Side-chain changes in a minibinder against a bacterial polyketide cyclase/dehydrase

The target was a bacterial polyketide cyclase/dehydrase.

Target sequence: MPQVLEQSIQINATATVVERCISDLALMQRWLNPVLRCEPVSESWSTDVGSESRFIIQIPLLKPTLNSVVVERQPGLVVWEFKGFFQGRDRWECQPTEKGTLLLNRFEFDIPNPLVSWGFNTFAASWTKEDMQAQLRRLKRVAENS

Starting minibinder sequence: SQKQFATWLFIYEGVDVGEKYLNGELKGQQIKDAKKRLQLILAMAQKNLAEVEASDDKDRDKKAAAVKAFIKYIKKVLKKIDND

Here is the predicted structure of the unmutated complex.
């Protein structure tokens, strides 16, 4: 059964500015965890439907990699489907508000191997939630200083 | 913590390599490389277990159990490689 992590944050910037933070690779690298690298598979970076990318954890022993593809794209909405050490969907939505933008992230995933899943739930789940919240706070700072 | 996330990554890596061996996906030099990698991962896991067991963490027993299960898995794979 898939696990779901949902986070939101109110950002004092326009939806256009916030959307750029989730669709422009250079801006993404400013708020992602520094050990994470995102790169296009074979062409320049895009968030058009069908665009493929790699999400790499830069740990020297093994660089765990998610392979992702954009499966849904609308103004203010990007959804990636990913496979690798997690599999599932990463949904990002920008909702205009009177004071700026409400950014919503829904990370839906499954870990097929039981021992890896047990390890995740024991060691990584709490930190992952905290890291996602920290990423949203960094994104807020990037967007509001743009 | 970032250290706890790294522990999970070692578990992921060890299981990934171990399952590839058990499923017959590795040949020749790949098996030798996998053995060396699993030995390194085992050493890291044993150190992590010692740190967990020495800690005052409220989840100490849960964490130790998960690392012990992982160590047992890695030792089982290494034993099979040595008997191959």
């Amino acid at each position: 059964m898939p696990q779901v992590l949902e986070q939101s944050i109110q950002i004092n910037a326009t939806a256009t500015v916030v959307e750029r933070c989730i669709s422009d690779l250079a801006l993404m690298q400013r708020w992602l965890n520094p050990v994470l690298r995102c790169e296009p598979v074979s062409e320049s970076w895009s968030t058009d439907v069908g665009s493929e990318s790699r999400f790499i954890i830069q740990i020297p022993l093994l660089k765990p990699t998610l392979n992702s593809v954009v499966v849904e794209r609308q103004p203010g909405l990007v959804v990636w489907e990913f496979k690798g050490f997690f599999q599932g969907r990463d949904r990002w939505e920008c909702q205009p508000t009177e004071k700026g933008t409400l950014l919503l992230n829904r990370f839906e995933f499954d870990i097929p191997n039981p021992l890896v899943s047990w390890g995740f739930n024991t060691f990584a789940a709490s930190w992952t939630k905290e890291d996602m919240q920290a990423q949203l706070r960094r994104l807020k700072r990037v967007a509001e200083n743009s | 913590s970032q250290k706890q996330f790294a522990t999970w990554l070692f578990i992921y890596e060890g299981v990934d390599v171990g399952e590839k061996y058990l499923n017959g996906e590795l040949k020749g030099q790949q098996i030798k490389d996998a053995k060396k990698r699993l030995q390194l991962i085992l050493a890291m896991a044993q150190k992590n277990l010692a740190e967990v067991e020495a800690s005052d963490d409220k989840d100490r027993d849960k964490k130790a159990a998960a690392v012990k299960a992982f160590i047992k898995y890695i030792k089982k794979v290494l034993k099979k490689i040595d008997n191959d």

All structures were computed, and each effect on binding was assessed from the modelled interface rather than measured.

The first step, V15W in the binder's helix 1, lowered predicted affinity. Valine had rested against L115 and V116 on a helix of the target, and tryptophan reached the same residues. The much larger ring therefore found no new partner, which suggested that this spot suited a compact side chain. The starting design remained the parent sequence, meaning the best design so far and the basis for the next mutation.

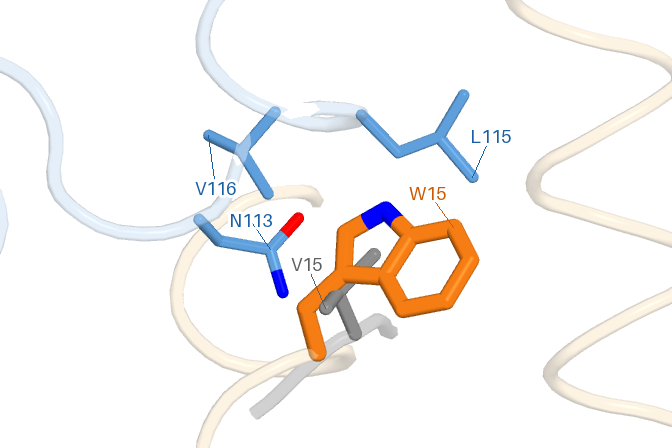
V15W beside target N113, L115 and V116, with the old side chain in gray, the new one in orange and target residues in blue. Here and below, any dashes link polar atoms that lie close in one sampled model; the text goes by what most predictions agree on, which may be fewer bonds.

With K63I, in helix 3, the binder was predicted to bind worse. Lysine had lain against target T122 and F123, whereas isoleucine met only F123. Although lysine is charged at its tip, its long hydrocarbon stem can cover a nonpolar surface, and the shorter, branched isoleucine probably lacked that reach. K63 was retained.

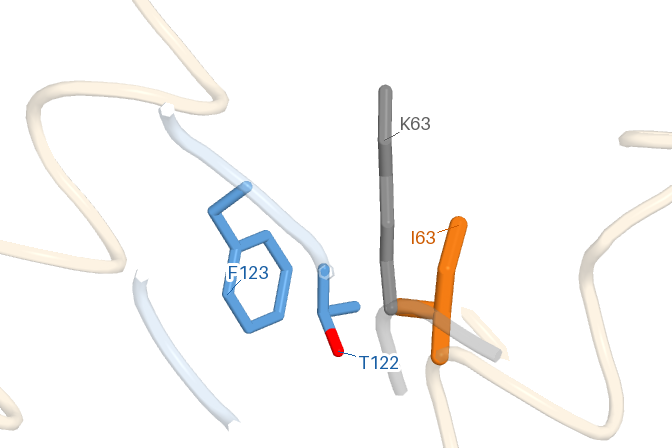
K63I with target T122 and F123.

Y73F, farther along helix 3, left the modelled interaction about as strong as before. Either ring sat against target L115, and binder V15 picked up a contact with target N113. The tyrosine hydroxyl, the only difference between these side chains, seemed to contribute little. The parent sequence kept Y73.

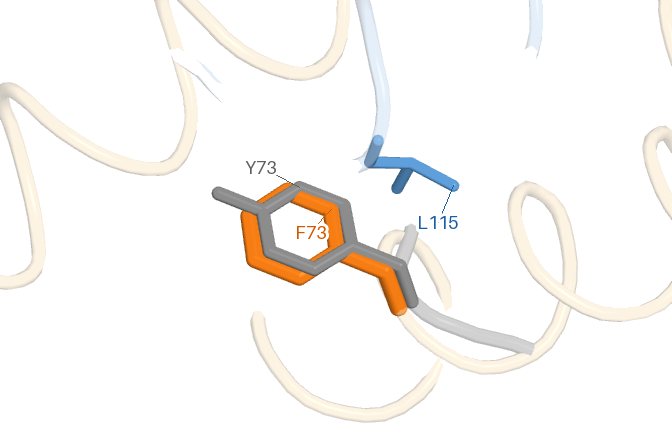
Y73F next to target L115.

The next step combined L9F in helix 1 with A65W in helix 3, and predicted affinity fell. F9 kept leucine's contact with target I57 and extended to I59, P64 and F85. W65 settled against target W118, which alanine had only grazed. Elsewhere, binder A69 lost target W118, while binder V15 gained target N113. The added contacts did not explain the decline, and neither mutation was kept.

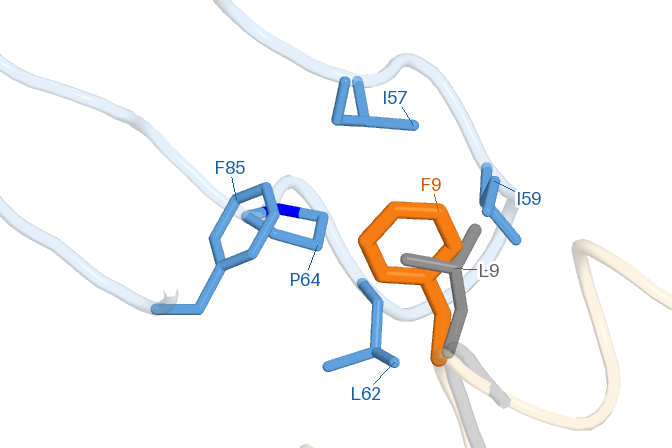
L9F among target I57, I59, L62, P64 and F85.

Y73S weakened the modelled interaction. The small serine in helix 3 hardly reached target L115, where tyrosine had been seated. Binder F5 gained a contact with target I59, and binder E19 a hydrogen bond to target N113, but these evidently did not compensate. Read alongside Y73F, this rejected mutation suggested that the ring was the useful part of Y73.

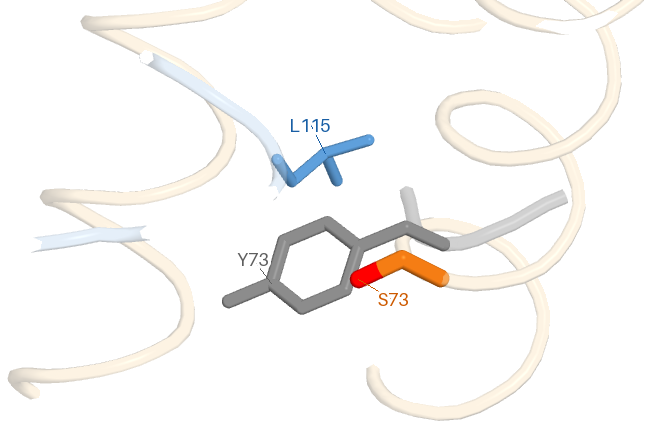
Y73S next to target L115.

When E19K in helix 1 was paired with K63G in helix 3, predicted affinity fell sharply. In the parent sequence, E19 had only brushed target N113, while K63 had covered part of target T122 and F123. The variant could not be placed reliably on the target, so its contacts were unknown. One mutation reversed a charge, and the other removed a side chain and may have loosened its helix. Their effects could not be separated, and both were discarded.

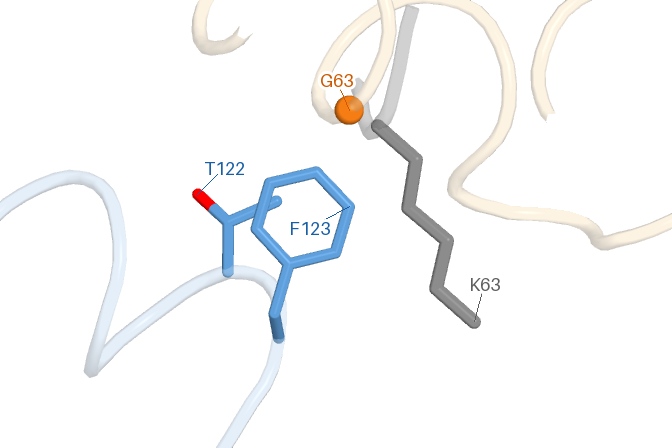
The site of K63G with target T122 and F123.

A binder carrying V15Q was predicted to bind worse than the parent sequence. No dependable bound arrangement emerged, leaving only valine's former contacts with target L115 and V116 as a guide. Glutamine is longer and polar, and was plausibly a poor match for those aliphatic neighbours. Valine stayed at this helix 1 position.

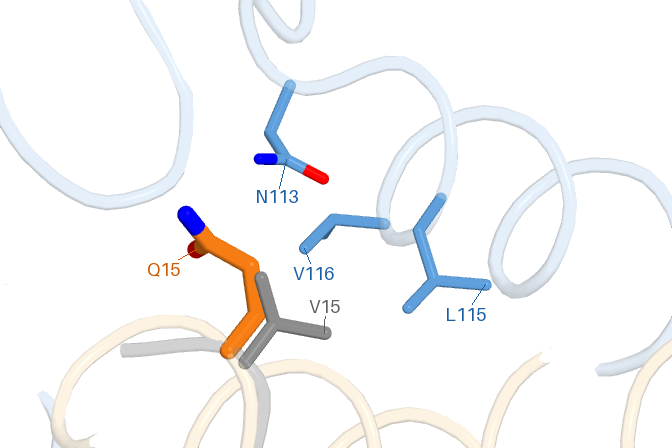
The site of V15Q with target N113, L115 and V116.

Shortening a helix 1 side chain through I11V made the modelled interaction weaker. Isoleucine had touched both L115 and F123 of the target, but valine only skimmed L115 and V116. The loss of a single methylene group apparently left it too short to span this hydrophobic surface, so I11 was kept.

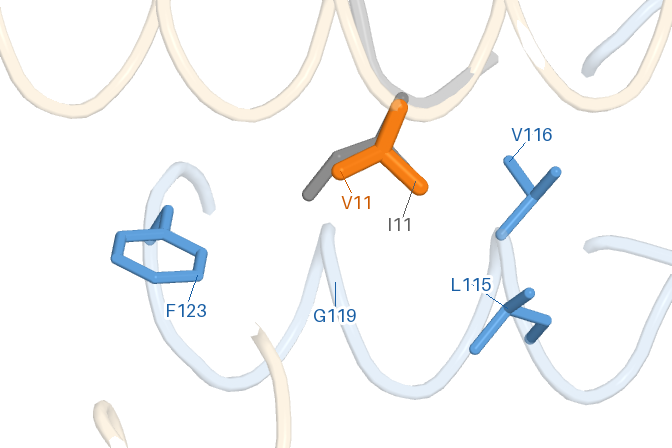
I11V facing target L115, V116, G119 and F123.

A66V, in helix 3, produced a large rise in predicted affinity. Valine preserved alanine's contacts with target W118 and T122 and also reached F123. Its extra methyl groups probably filled space beside the aromatic rings, burying more nonpolar surface. In helix 1, binder L9 gained target P64 and binder V15 gained target N113. Since A66V came alone, the gain could be credited to it, and this variant became the parent sequence.

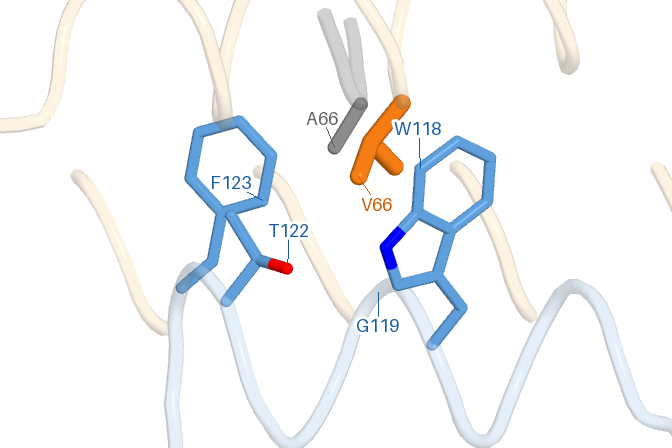
A66V facing target W118, G119, T122 and F123.

On that new background, W8T lowered predicted affinity. From helix 1, tryptophan had contacted target loop residues F85 and F86 as well as V116, G119, F120 and A124, and had hydrogen-bonded to the V116 backbone. Threonine retained only F120. Binder I11 also traded target F123 for V116, and binder F5 lost target I57. A small side chain seemed unable to replace the broad indole ring, and W8 stayed.

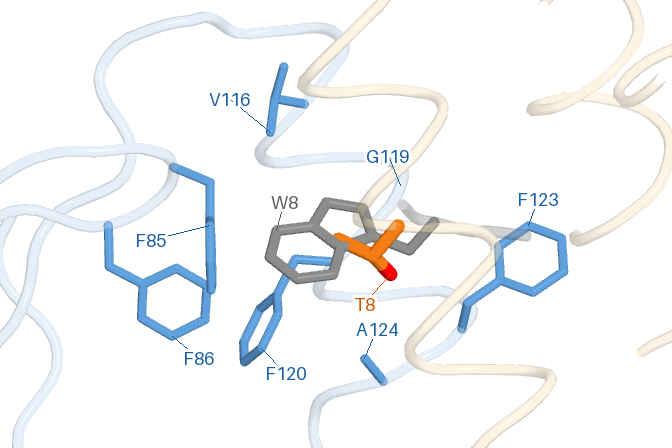
W8T among target F85, F86, V116, G119, F120, F123 and A124.

Q4M and V15T, made together in helix 1, gave a weaker modelled interaction. Methionine lay on target F123 as glutamine had. Threonine held target V116 but gave up valine's contacts with N113 and L115, and binder F5 lost target I57. Threonine resembles valine in shape but carries a hydroxyl, so a penalty for polarity would fit the V15Q result, though Q4M could also have contributed. Neither was carried forward.

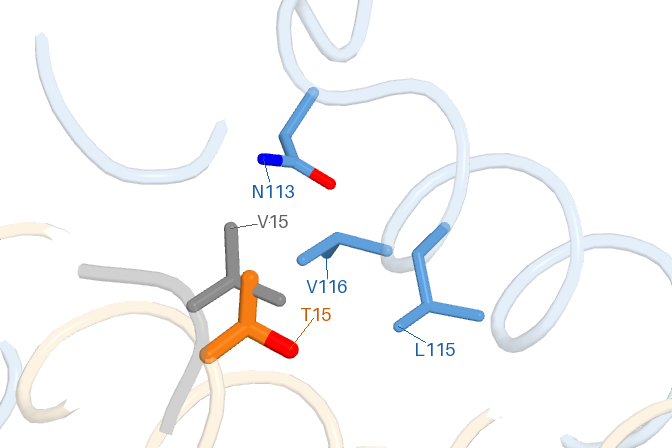
V15T beside target N113, L115 and V116.

Predicted affinity dropped with the pairing of Y12L in helix 1 and F70Y in helix 3. L12 still met target P64, F85 and V116, and Y70 still met target L115. The visible losses lay elsewhere, as binder F5 parted from target I57 and binder L9 from target P64. Helix 1 may have shifted a little, but the contacts did not show which mutation was responsible. The parent sequence was unchanged.

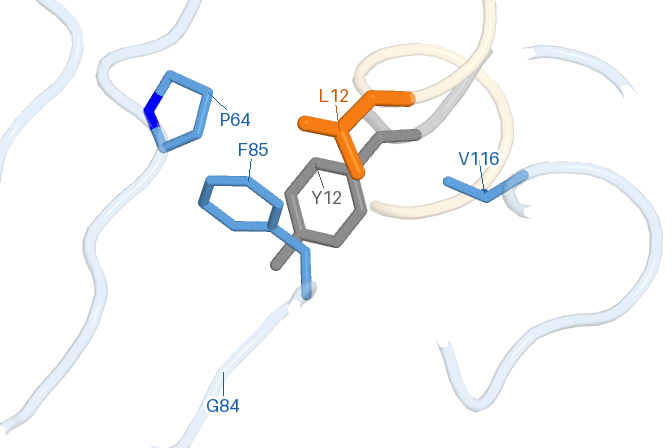
Y12L among target P64, G84, F85 and V116.

With F10V in helix 1, the design was predicted to bind better. Valine touched target L62 just as phenylalanine had, and binder M44 in helix 2 now reached that loop residue too, although binder I11 lost target F123. One possible reading was that removing the bulky ring let the target loop settle nearer helix 2. F10V joined A66V in the parent sequence.

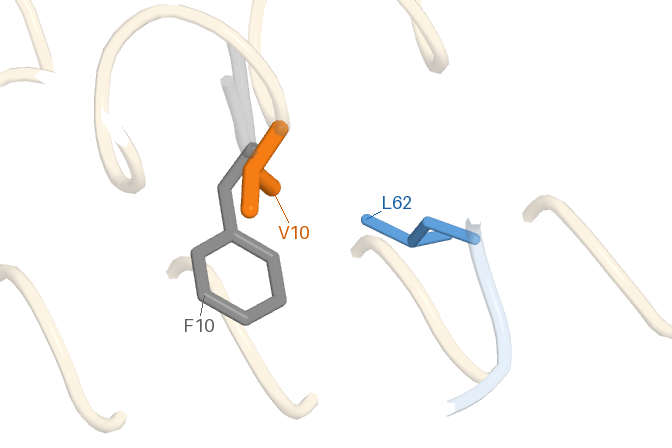
F10V next to target L62.

S1V, at the binder's amino terminus, made no appreciable difference to predicted affinity. Serine had been in marginal contact with target W127, whereas valine lay against target V35 and I57. Chain ends are often mobile, which might explain why new hydrophobic contacts there brought no clear benefit. S1 was retained.

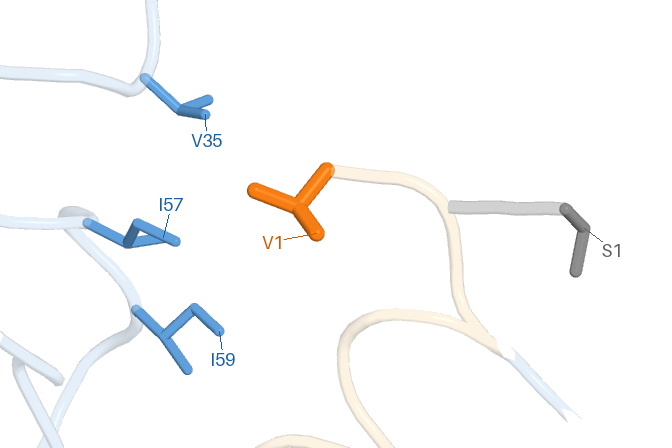
S1V near target V35, I57 and I59, with the old binder overlaid on the new pose.

Q4G in helix 1 and F70N in helix 3 together strengthened the modelled interaction. Both positions largely withdrew from the target, residue 4 from F123 and residue 70 from L115. Binder I11 regained target F123, while binder F5 lost target A124 and binder V10 lost target L62. Less bulk may have let neighbouring side chains seat better, but the contacts offered no clear explanation, and neither mutation was tested alone. Both entered the parent sequence.

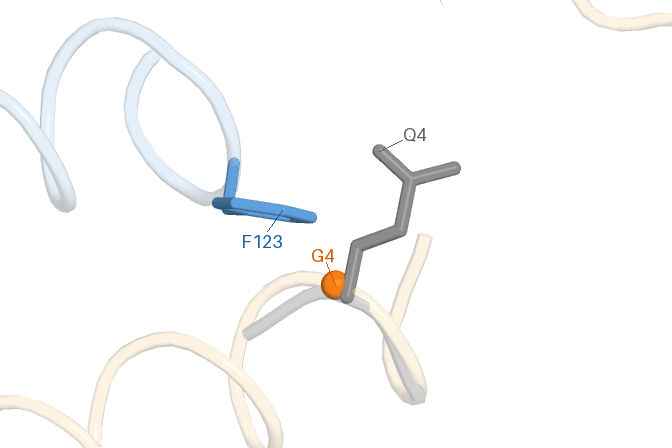
Q4G next to target F123.

The following step joined G4I in helix 1 to M44Q in helix 2, and the variant was predicted to bind far worse. Isoleucine occupied target F123 as binder I11 moved from it to L115, and glutamine met target L61 where methionine had met L62. Binder A6 replaced L9 against target I59, and binder S1 gained a backbone hydrogen bond to target W127. Crowding near F123 and poorer nonpolar cover for L62 were both plausible causes. The pair was rejected.

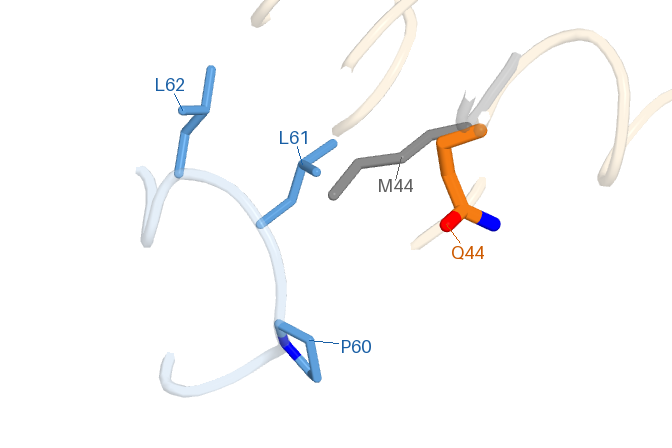
M44Q beside target P60, L61 and L62.

W8M in helix 1, combined with N70W in helix 3, made the modelled interaction much weaker. Methionine kept target F85, F86, G119 and F120 but lost I111, V116, A124 and the backbone hydrogen bond. W70 reached target L115, binder F5 and V10 recovered target A124 and L62 respectively, and binder I11 exchanged target F123 for V116. Given the W8T result, losing the indole was a likely contributor, though bulk at position 70 may have added to the cost. Neither mutation was kept.

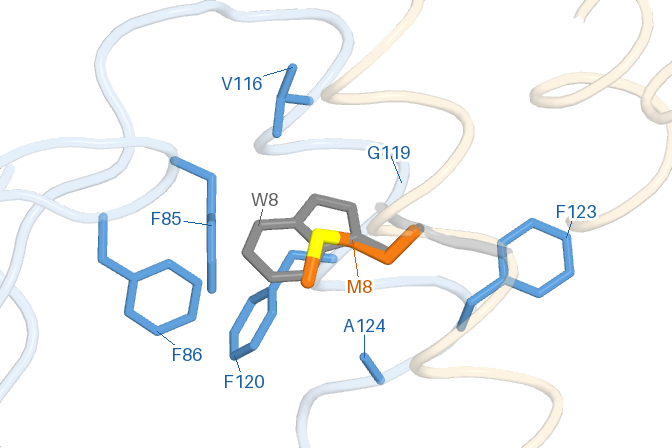
W8M among target F85, F86, V116, G119, F120, F123 and A124.

Y12E, in helix 1, caused a steep fall in predicted affinity. Glutamate remained against target F85 and V116 but lost tyrosine's contact with G84. Binder W8 also lost target I111, and binder I41 lost target L62. The likely cost lay in replacing an aromatic ring with a carboxylate among nonpolar groups, which cannot substitute for the water around a charge. Y12 was retained.

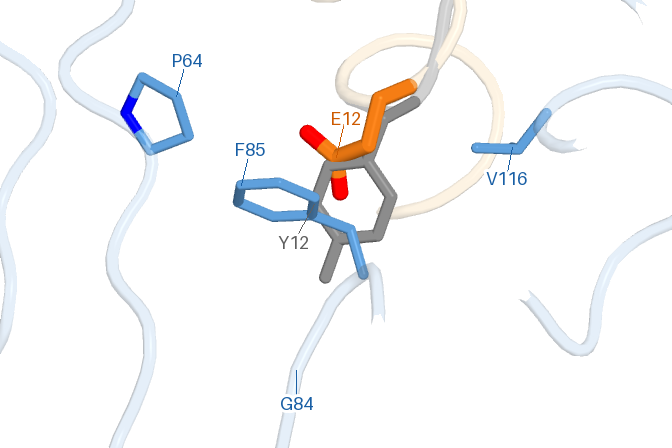
Y12E among target P64, G84, F85 and V116.

The best design overall carried Q4G, F10V, A66V and F70N. Its interface was modelled with confidence, and it was predicted to bind far better than the starting design.

Final sequence: SQKGFATWLVIYEGVDVGEKYLNGELKGQQIKDAKKRLQLILAMAQKNLAEVEASDDKDRDKKAAVVKANIKYIKKVLKKIDND

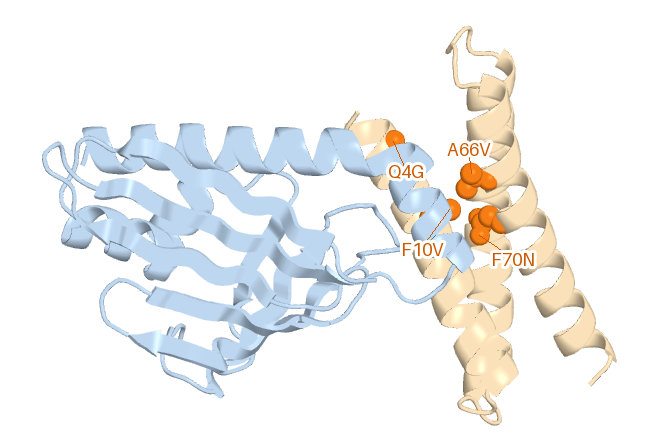
The whole final complex, with the target in pale blue, the binder in pale orange and side chains that differ from the start as orange spheres.

Taken together, the predictions favored a mostly hydrophobic interface built around binder helix 1. They preferred tryptophan at position 8, where it bridged the target's F85 loop and the helical surface from V116 to A124 and donated a hydrogen bond to the V116 backbone. Around it, they favored isoleucine over the shorter valine at 11, tyrosine at 12, and a compact, nonpolar valine at 15. Binder L9 covered target I57 and nearby loops, while binder Q2 and F5 met target W127.

On binder helix 3, the predictions favored valine at 66 against target W118, T122 and F123, the long lysine at 63, and an aromatic ring at 73, at least in the starting background. Binder helix 2 held the target's L61 and L62 through L40, I41 and M44, with R37 hydrogen-bonding to the loop's backbone. Smaller residues were favored at binder position 10 and, on the evidence of paired mutations only, at 4 and 70. The changes to avoid, by these predictions, were replacing W8, shortening residues 11 or 63, placing a negative charge at 12, and adding bulk or polarity at 15.